The target is a protein of the DUF4286 family. Its site combines a helical face, where hydrophobic side chains lie among charged ones, with neighboring loops and strands. The binder is a helical miniprotein of 86 residues. Nothing here has been measured: every structure and every outcome is a prediction.

Target: MPYIIVYITYPTDLAPEVTEKFFEVVKELPFEKELGKETIPVASNANTHGIEVISIMEVKKGKLEEAWAWGRKRMGMFQSIKGLEYEMRLWSTLAEALEGTDYSHPE

Starting binder: DEDDDESAEELRRLAQEVLDQMIELARRLSRTNGGNGQEFHDLMSQAAQIYSDVIQADDEDDEDVIEDARDFMESLRRRIEELLGQ

A model of the two together, with the target as the first chain:
């Protein structure tokens, strides 16, 4: 199962506004177990340059397009917040990275 | 089964309570230009995890998830009062 990882950054003074929006978004677009597993909904780091958030989900086989669309829809709800930036990335597991090689001998 | 209904109801209640409390806290801190940023972010991460666990709970894990969520909600009320200076 691949991972979708969302990287979010915003200035520290936006933290209450972003947090309010985040919980409104999860209320409106809750995670659906059929897509996979929401492994880390929020990992957060506050420092002198701003706030960094990472969100991680594992995607069930055959659900990648739907999970990606769901993630894009959630992030679209943050577009009104000036100064918030995000990037969504697809990550392979080690097992997936090895499927086309001789290392695992998957047979 | 009556036990399954009670667990599902409690999970739903806890999910709603976490959302409502975090939204209210964020709104109040916004009015005061944001209290403790680092402690608040730790709380946000913990609340998001609790909510996610509640939403994803299955029949085999629901008692543990409920217990963790209740413990978090008890802690959350105290931490909210401390963050708001009340």
């Amino acid at each position: 199962m691949p991972y979708i990882i969302v990287y979010i950054t915003y200035p520290t003074d936006l933290a209450p506004e972003v947090t309010e929006k985040f919980f409104e978004v999860v209320k409106e677009l809750p995670f659906e177990k059929e897509l996979g597993k929401e492994t880390i909904p929020v990992a957060s780091n506050a420092n002198t340059h701003g706030i960094e958030v990472i969100s991680i989900m594992e995607v069930k086989k055959g659900k990648l397009e739907e999970a990606w669309a769901w993630g894009r829809k959630r992030m679209g709800m943050f577009q009104s917040i000036k100064g918030l930036e995000y990037e969504m990335r697809l990550w392979s597991t080690l097992a997936e990275a090895l499927e086309g090689t001789d290392y695992s001998h998957p047979e | 089964d009556e036990d399954d209904d009670e667990s599902a109801e409690e999970l739903r209640r806890l999910a709603q309570e976490v959302l409502d409390q975090m939204i209210e806290l964020a709104r109040r801190l916004s009015r005061t230009n944001g209290g403790n940023g680092q402690e608040f972010h730790d709380l946000m991460s913990q609340a998001a995890q609790i909510y996610s666990d509640v939403i994803q709970a299955d029949d085999e894990d629901d008692e543990d998830v409920i217990e963790d969520a209740r413990d978090f909600m008890e802690s959350l009320r105290r931490r909210i009062e401390e963050l708001l200076g009340q």

The starting design is the first incumbent. Each step mutates the incumbent and is compared with it.

The first step combines A26I, Q38K, M44Q and D58L. Binder A26 rests against target T19 and E20, and M44 against T19, F22, F23 and V42, while Q38 and D58 only graze target A46 and K33, respectively. The set is predicted to be severely damaging. No reliable complex emerges. A polar amide may suit methionine's largely hydrophobic surroundings poorly, but no single mutation can be blamed.

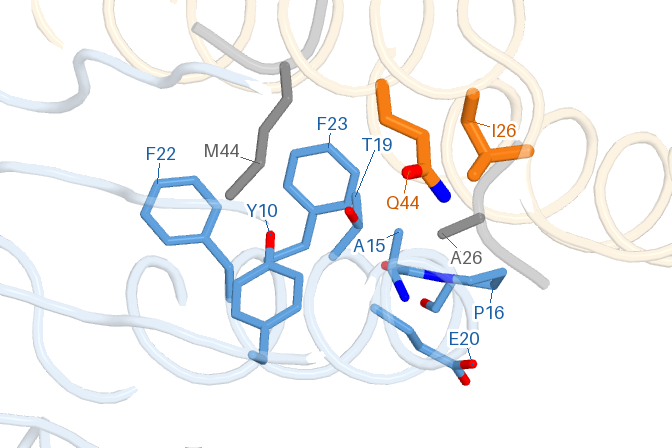
M44Q and A26I near target T19, E20, F22 and F23, with old side chains gray, new ones orange and target residues blue. Throughout, dashed lines are the polar contacts of just the one model drawn; the text follows the consensus of the predictions, so the two can differ.

I23R replaces an isoleucine lying against target F23 and E24. It is expected to reduce affinity sharply. Arginine keeps both contacts but brings its positive charge near target K27, and binder A48 loses target F23. Repulsion and a poorer fit for the long side chain probably both contribute.

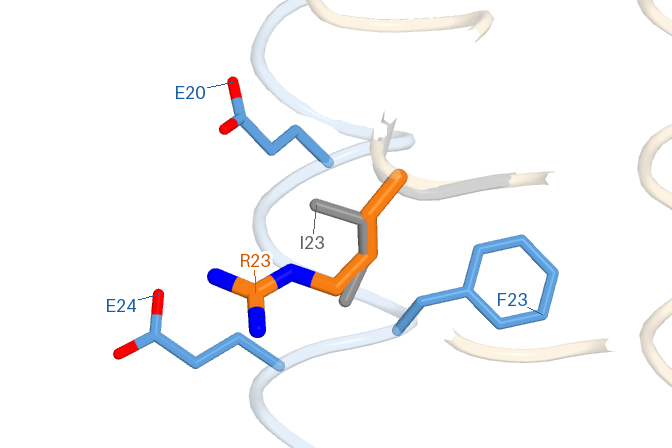
I23R with target E20, F23 and E24.

Binder Q56 meets target F31, K33 and E38 and hydrogen-bonds to the E38 backbone. Its mutation Q56S is predicted to be damaging. Serine merely brushes K33; although polar, it seems too short to do glutamine's work.

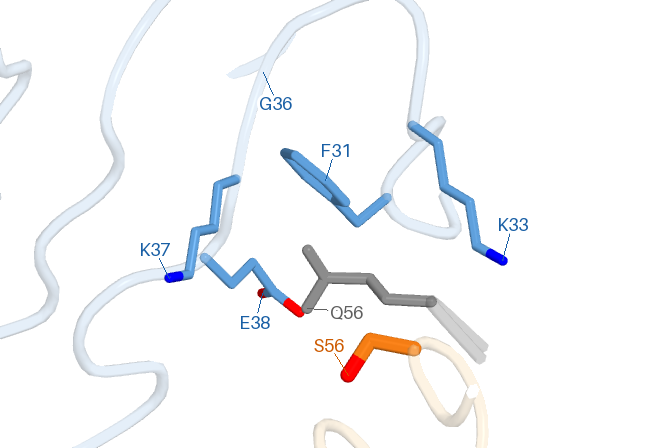
Q56S with target F31, K33 and E38.

I55D puts an acid where isoleucine lightly touches target F31 and K33. Reduced affinity is expected. Position 55 gains a backbone hydrogen bond to K33, and binder H41 gains one to target S44. However, binder S52 loses its hydrogen bond to target E38 and Q56 stops packing against that residue, losses that apparently outweigh the gains.

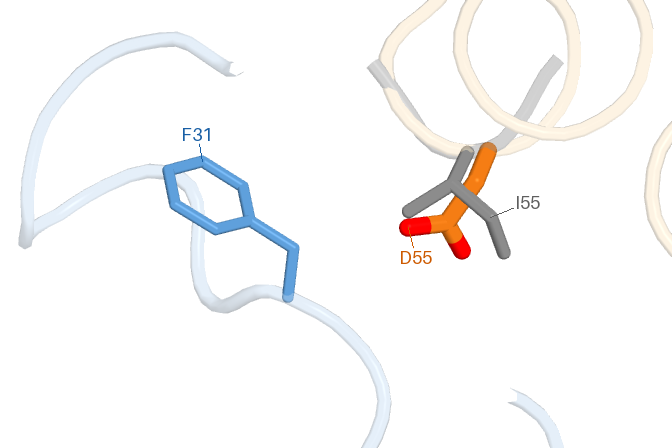
I55D beside target F31.

D58R reverses the charge of a binder loop residue at the fringe of target K33. The change is predicted to be highly damaging, and the binder finds no dependable placement. Losing a negative charge near the lysine may matter, but so faint a contact hardly explains the size of the effect.

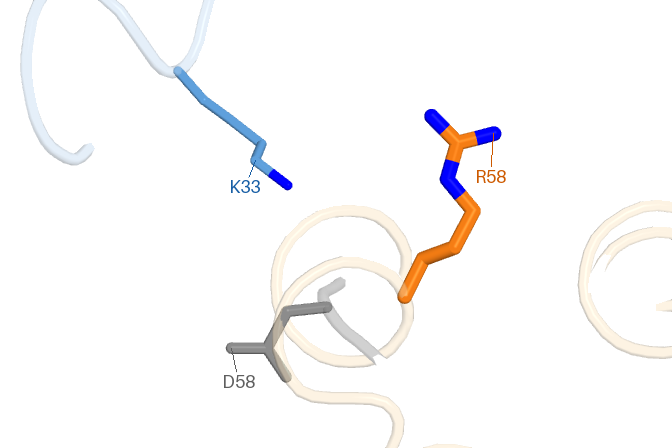
D58R near target K33, with the variant laid onto the earlier design's pose.

The next step joins I23K, L29R, M44L and Q56R. Binder I23 contacts target F23 and E24, L29 meets P16, M44 lies among T19, F22, F23 and V42, and Q56 reaches F31, K33 and E38. A large loss of affinity is expected. The complex is too uncertain to interpret, although the added positive charges near target K27 and K33 are plausible liabilities.

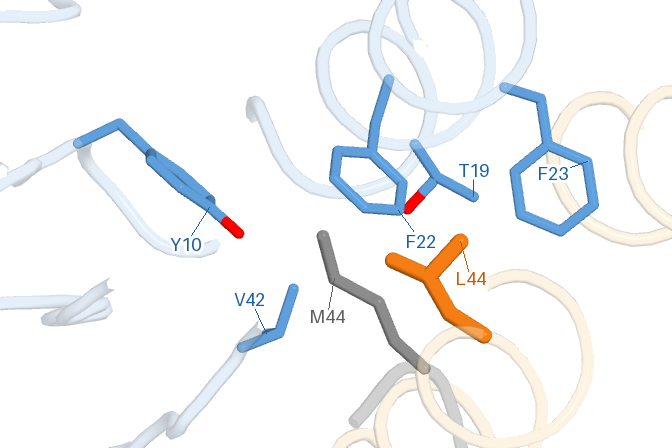
M44L with target T19, F22, F23 and V42.

L19M, D20Q, F40T and I55E follow together. Binder L19 leans on target F23 and K27, and F40 covers A15, P16 and T19; D20 skims K27, and I55 skims F31 and K33. The combination is predicted to be very damaging. Again there is no trustworthy pose. Giving up the broad aromatic surface at position 40 is one possible cause among several.

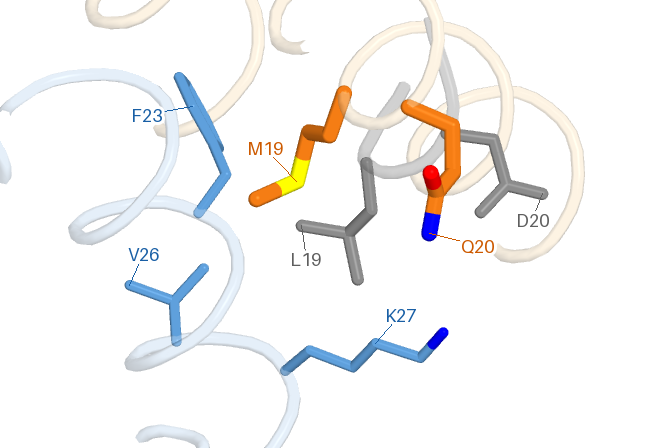
L19M and D20Q near target F23, V26 and K27, with the variant laid onto the earlier design's pose.

Another step brings M22E, R27Y, S52N and Q56R. Binder M22 touches target F23, R27 touches E20, S52 sits against P41, and both S52 and Q56 hydrogen-bond to E38. These mutations are expected to reduce affinity greatly. The binding mode is unresolved. An acid beside an aromatic ring could be costly, as could altering both partners of E38.

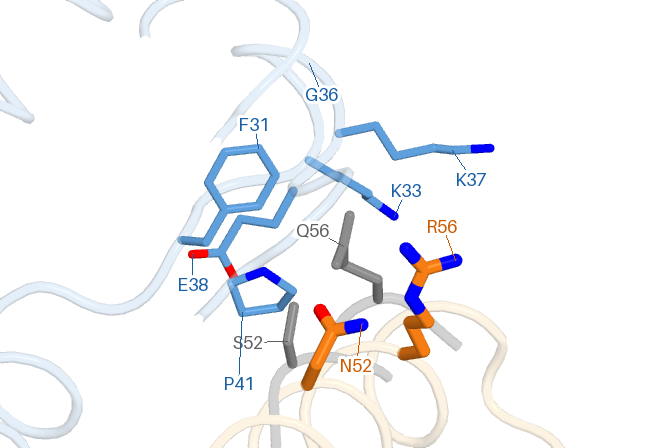
Q56R and S52N with target F31, K33, E38 and P41.

Q56A trims the glutamine that spans target F31, K33 and E38 to a methyl group. This is predicted to be damaging. Alanine only grazes K33, and binder A48 loses target F23. Taken with serine, it suggests that the position needs reach as well as a hydrogen-bonding group.

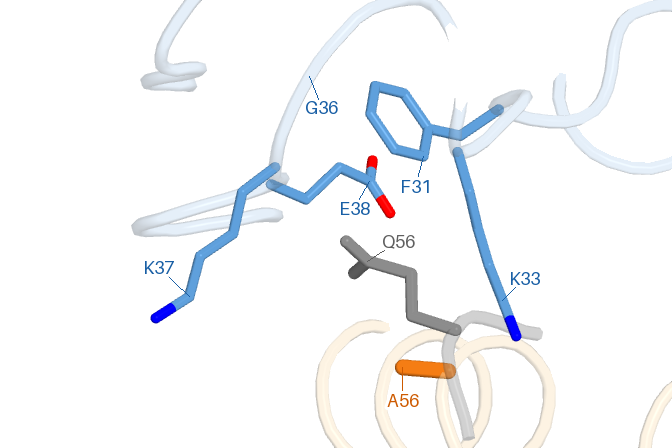
Q56A with target F31, K33 and E38.

In the binder's first helix, M22Y exchanges the methionine against target F23 for an aromatic residue. Affinity is expected to fall steeply. Tyrosine keeps F23 and adds target T19, and binder H41 gains a backbone hydrogen bond to target S44. Yet binder I23 loses target E24 and M44 loses F22, so the rigid ring may displace its neighbors.

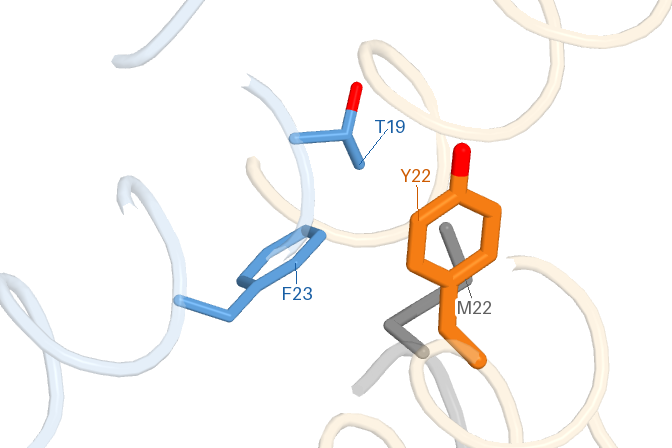
M22Y with target T19 and F23.

I23F enlarges the binder residue that meets target F23 and E24. It is predicted to be strongly damaging. The new ring also reaches target E20, and binder S30 settles against target P16, but binder A26 loses E20 while A47 and A48 both lose the target's F23. Like arginine, phenylalanine seems to fit less well than compact isoleucine.

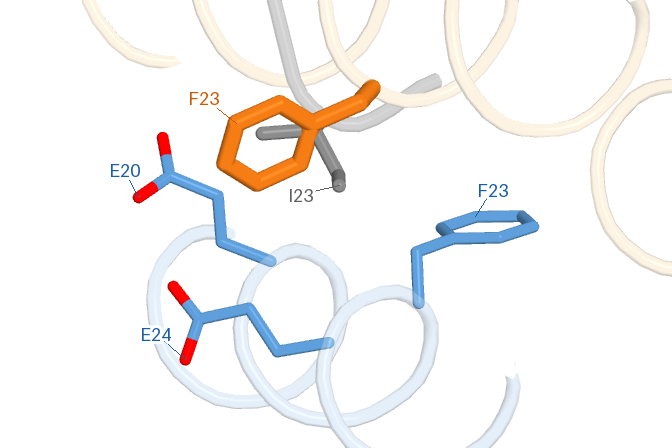
I23F with target E20, F23 and E24.

A26L, R27L, Y51F and A57E make up the next step. Binder A26 contacts target T19 and E20, R27 contacts E20, Y51 rests on V26, and the A57 backbone hydrogen-bonds to K33. The step is expected to reduce affinity substantially. Binder L26 now meets target F23, L27 meets T19 and E20, F51 stays on V26, and E57 makes no lasting contact. Binder M22 and A48 lose target F23, suggesting that added bulk disturbs the packing around that ring, though the mutations cannot be separated.

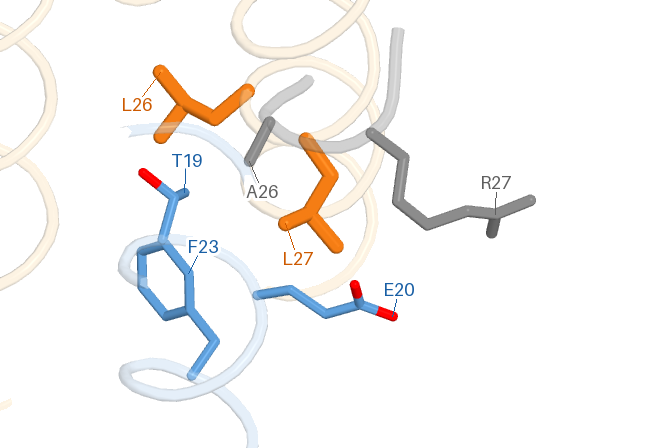
R27L and A26L with target T19, E20 and F23, with the old binder laid onto the new pose.

H41M alters a residue of the binder's second helix that lies against target A46 and I51. It is predicted to be advantageous and gives the new incumbent. Methionine packs against target S44 and I51, and a backbone hydrogen bond to S44 appears. That bond also occurred in weaker-ranked variants, so the likelier benefit is a flexible, nonpolar side chain adapting to the target's strands.

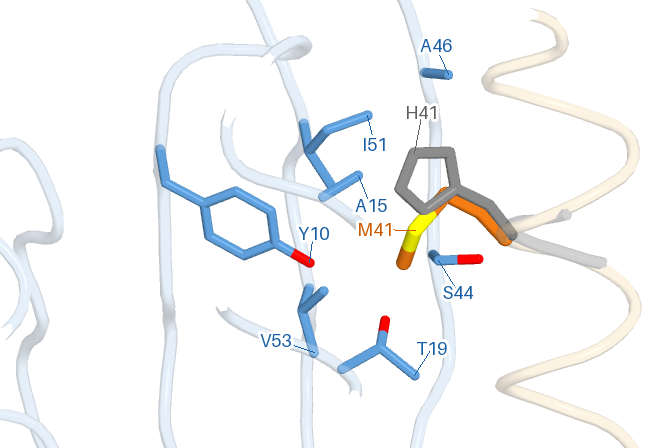
H41M with target S44, A46, I51 and V53.

With M41 in place, the next step adds S30R, N33G, Y51N and L84I. Binder S30 sits at the edge of target P16 and E17, and Y51 lies on V26; N33 and L84 have no persistent target partner. The set is expected to reduce affinity and is not kept. R30 forms salt bridges with target E17 and E20, and N51 trades V26 for a hydrogen bond to the target F31 backbone. Meanwhile binder M41 loses target S44 and A48 loses F23. Lost packing may outweigh the polar gains.

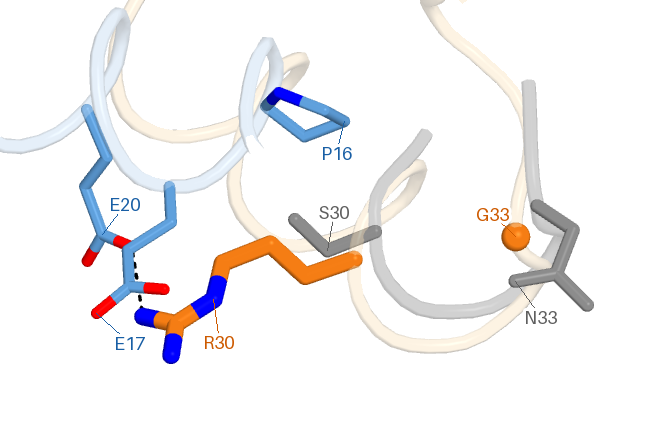
S30R and N33G with target P16, E17 and E20.

S30R is then combined with A26T, G34N and G37A. In the incumbent, A26 contacts target P16, T19 and E20, S30 brushes P16 and E17, G37 brushes A46, and G34 has no stable partner. This set is expected to enhance affinity, and all its mutations join M41 in the new incumbent. R30 lies along target P16, E17 and E20, forming a salt bridge with E20. T26 keeps only E20, A37 grazes target T12 and A15, and N34 remains unengaged. Binder M41 spreads onto target N45 and A46 but gives up its backbone bond to S44. Charge complementarity is a reasonable explanation, although arginine's contribution is never isolated.

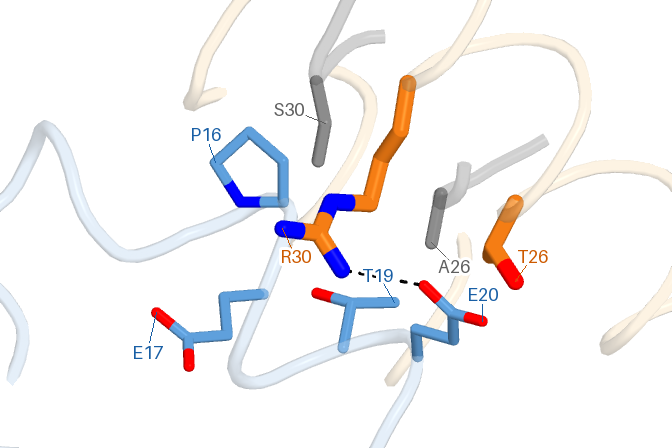
S30R and A26T with target P16, E17, T19 and E20.

Y51F removes the hydroxyl from the binder tyrosine on target V26. The mutation is predicted to be damaging. Phenylalanine keeps V26; elsewhere binder L19 regains target F23 and T26 gains T19, while M44 loses F23. That loss may matter, but the contacts do not explain why the hydroxyl helps.

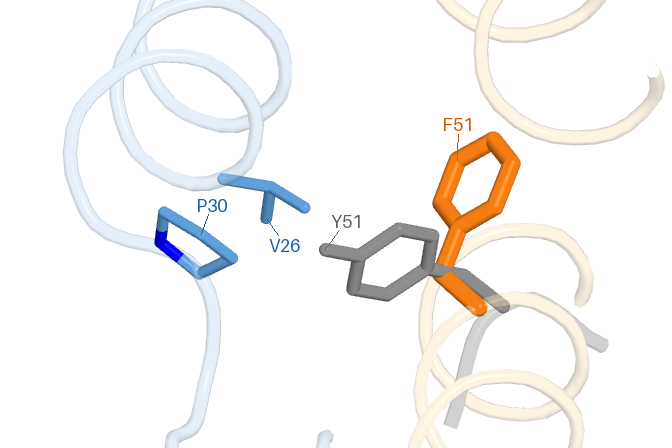
Y51F with target V26 and P30.

The best design therefore carries A26T, S30R, G34N, G37A and H41M. It is expected to bind far better than the starting design, and its interface is modelled with confidence.

Final binder: DEDDDESAEELRRLAQEVLDQMIELTRRLRRTNNGNAQEFMDLMSQAAQIYSDVIQADDEDDEDVIEDARDFMESLRRRIEELLGQ

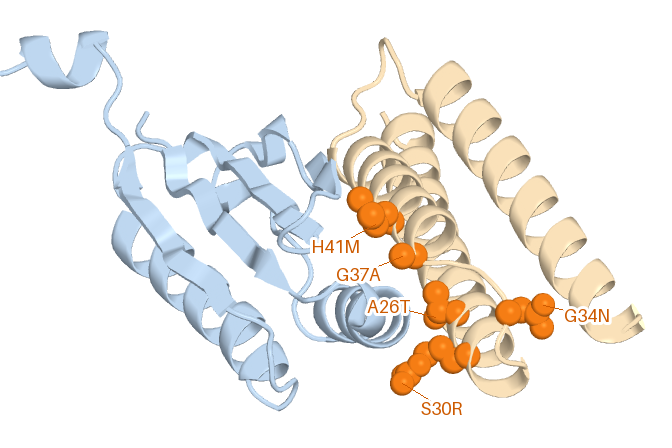
The whole final complex, with the target pale blue, the binder pale orange and the side chains that differ from the start as orange spheres.

The predictions favor a close-fitting nonpolar center, with binder M22, I23, M44, A47 and A48 gathered around target F22, F23 and V42. Binder F40 covers target A15, P16 and T19, and tyrosine is preferred at position 51, against V26. Flexible methionine suits position 41, beside target S44 and I51, and is the only gain traced to a single mutation.

At the rim, the predictions favor complementary polar groups: binder R27 and R30 toward target E20, D20 toward K27, and S52 and a full-length Q56 toward E38. They disfavor aromatic bulk at binder positions 22 and 23, arginine at 23 or 58, aspartate at 55 and short side chains at 56. A new contact seems worth little when it unsettles the packing around it.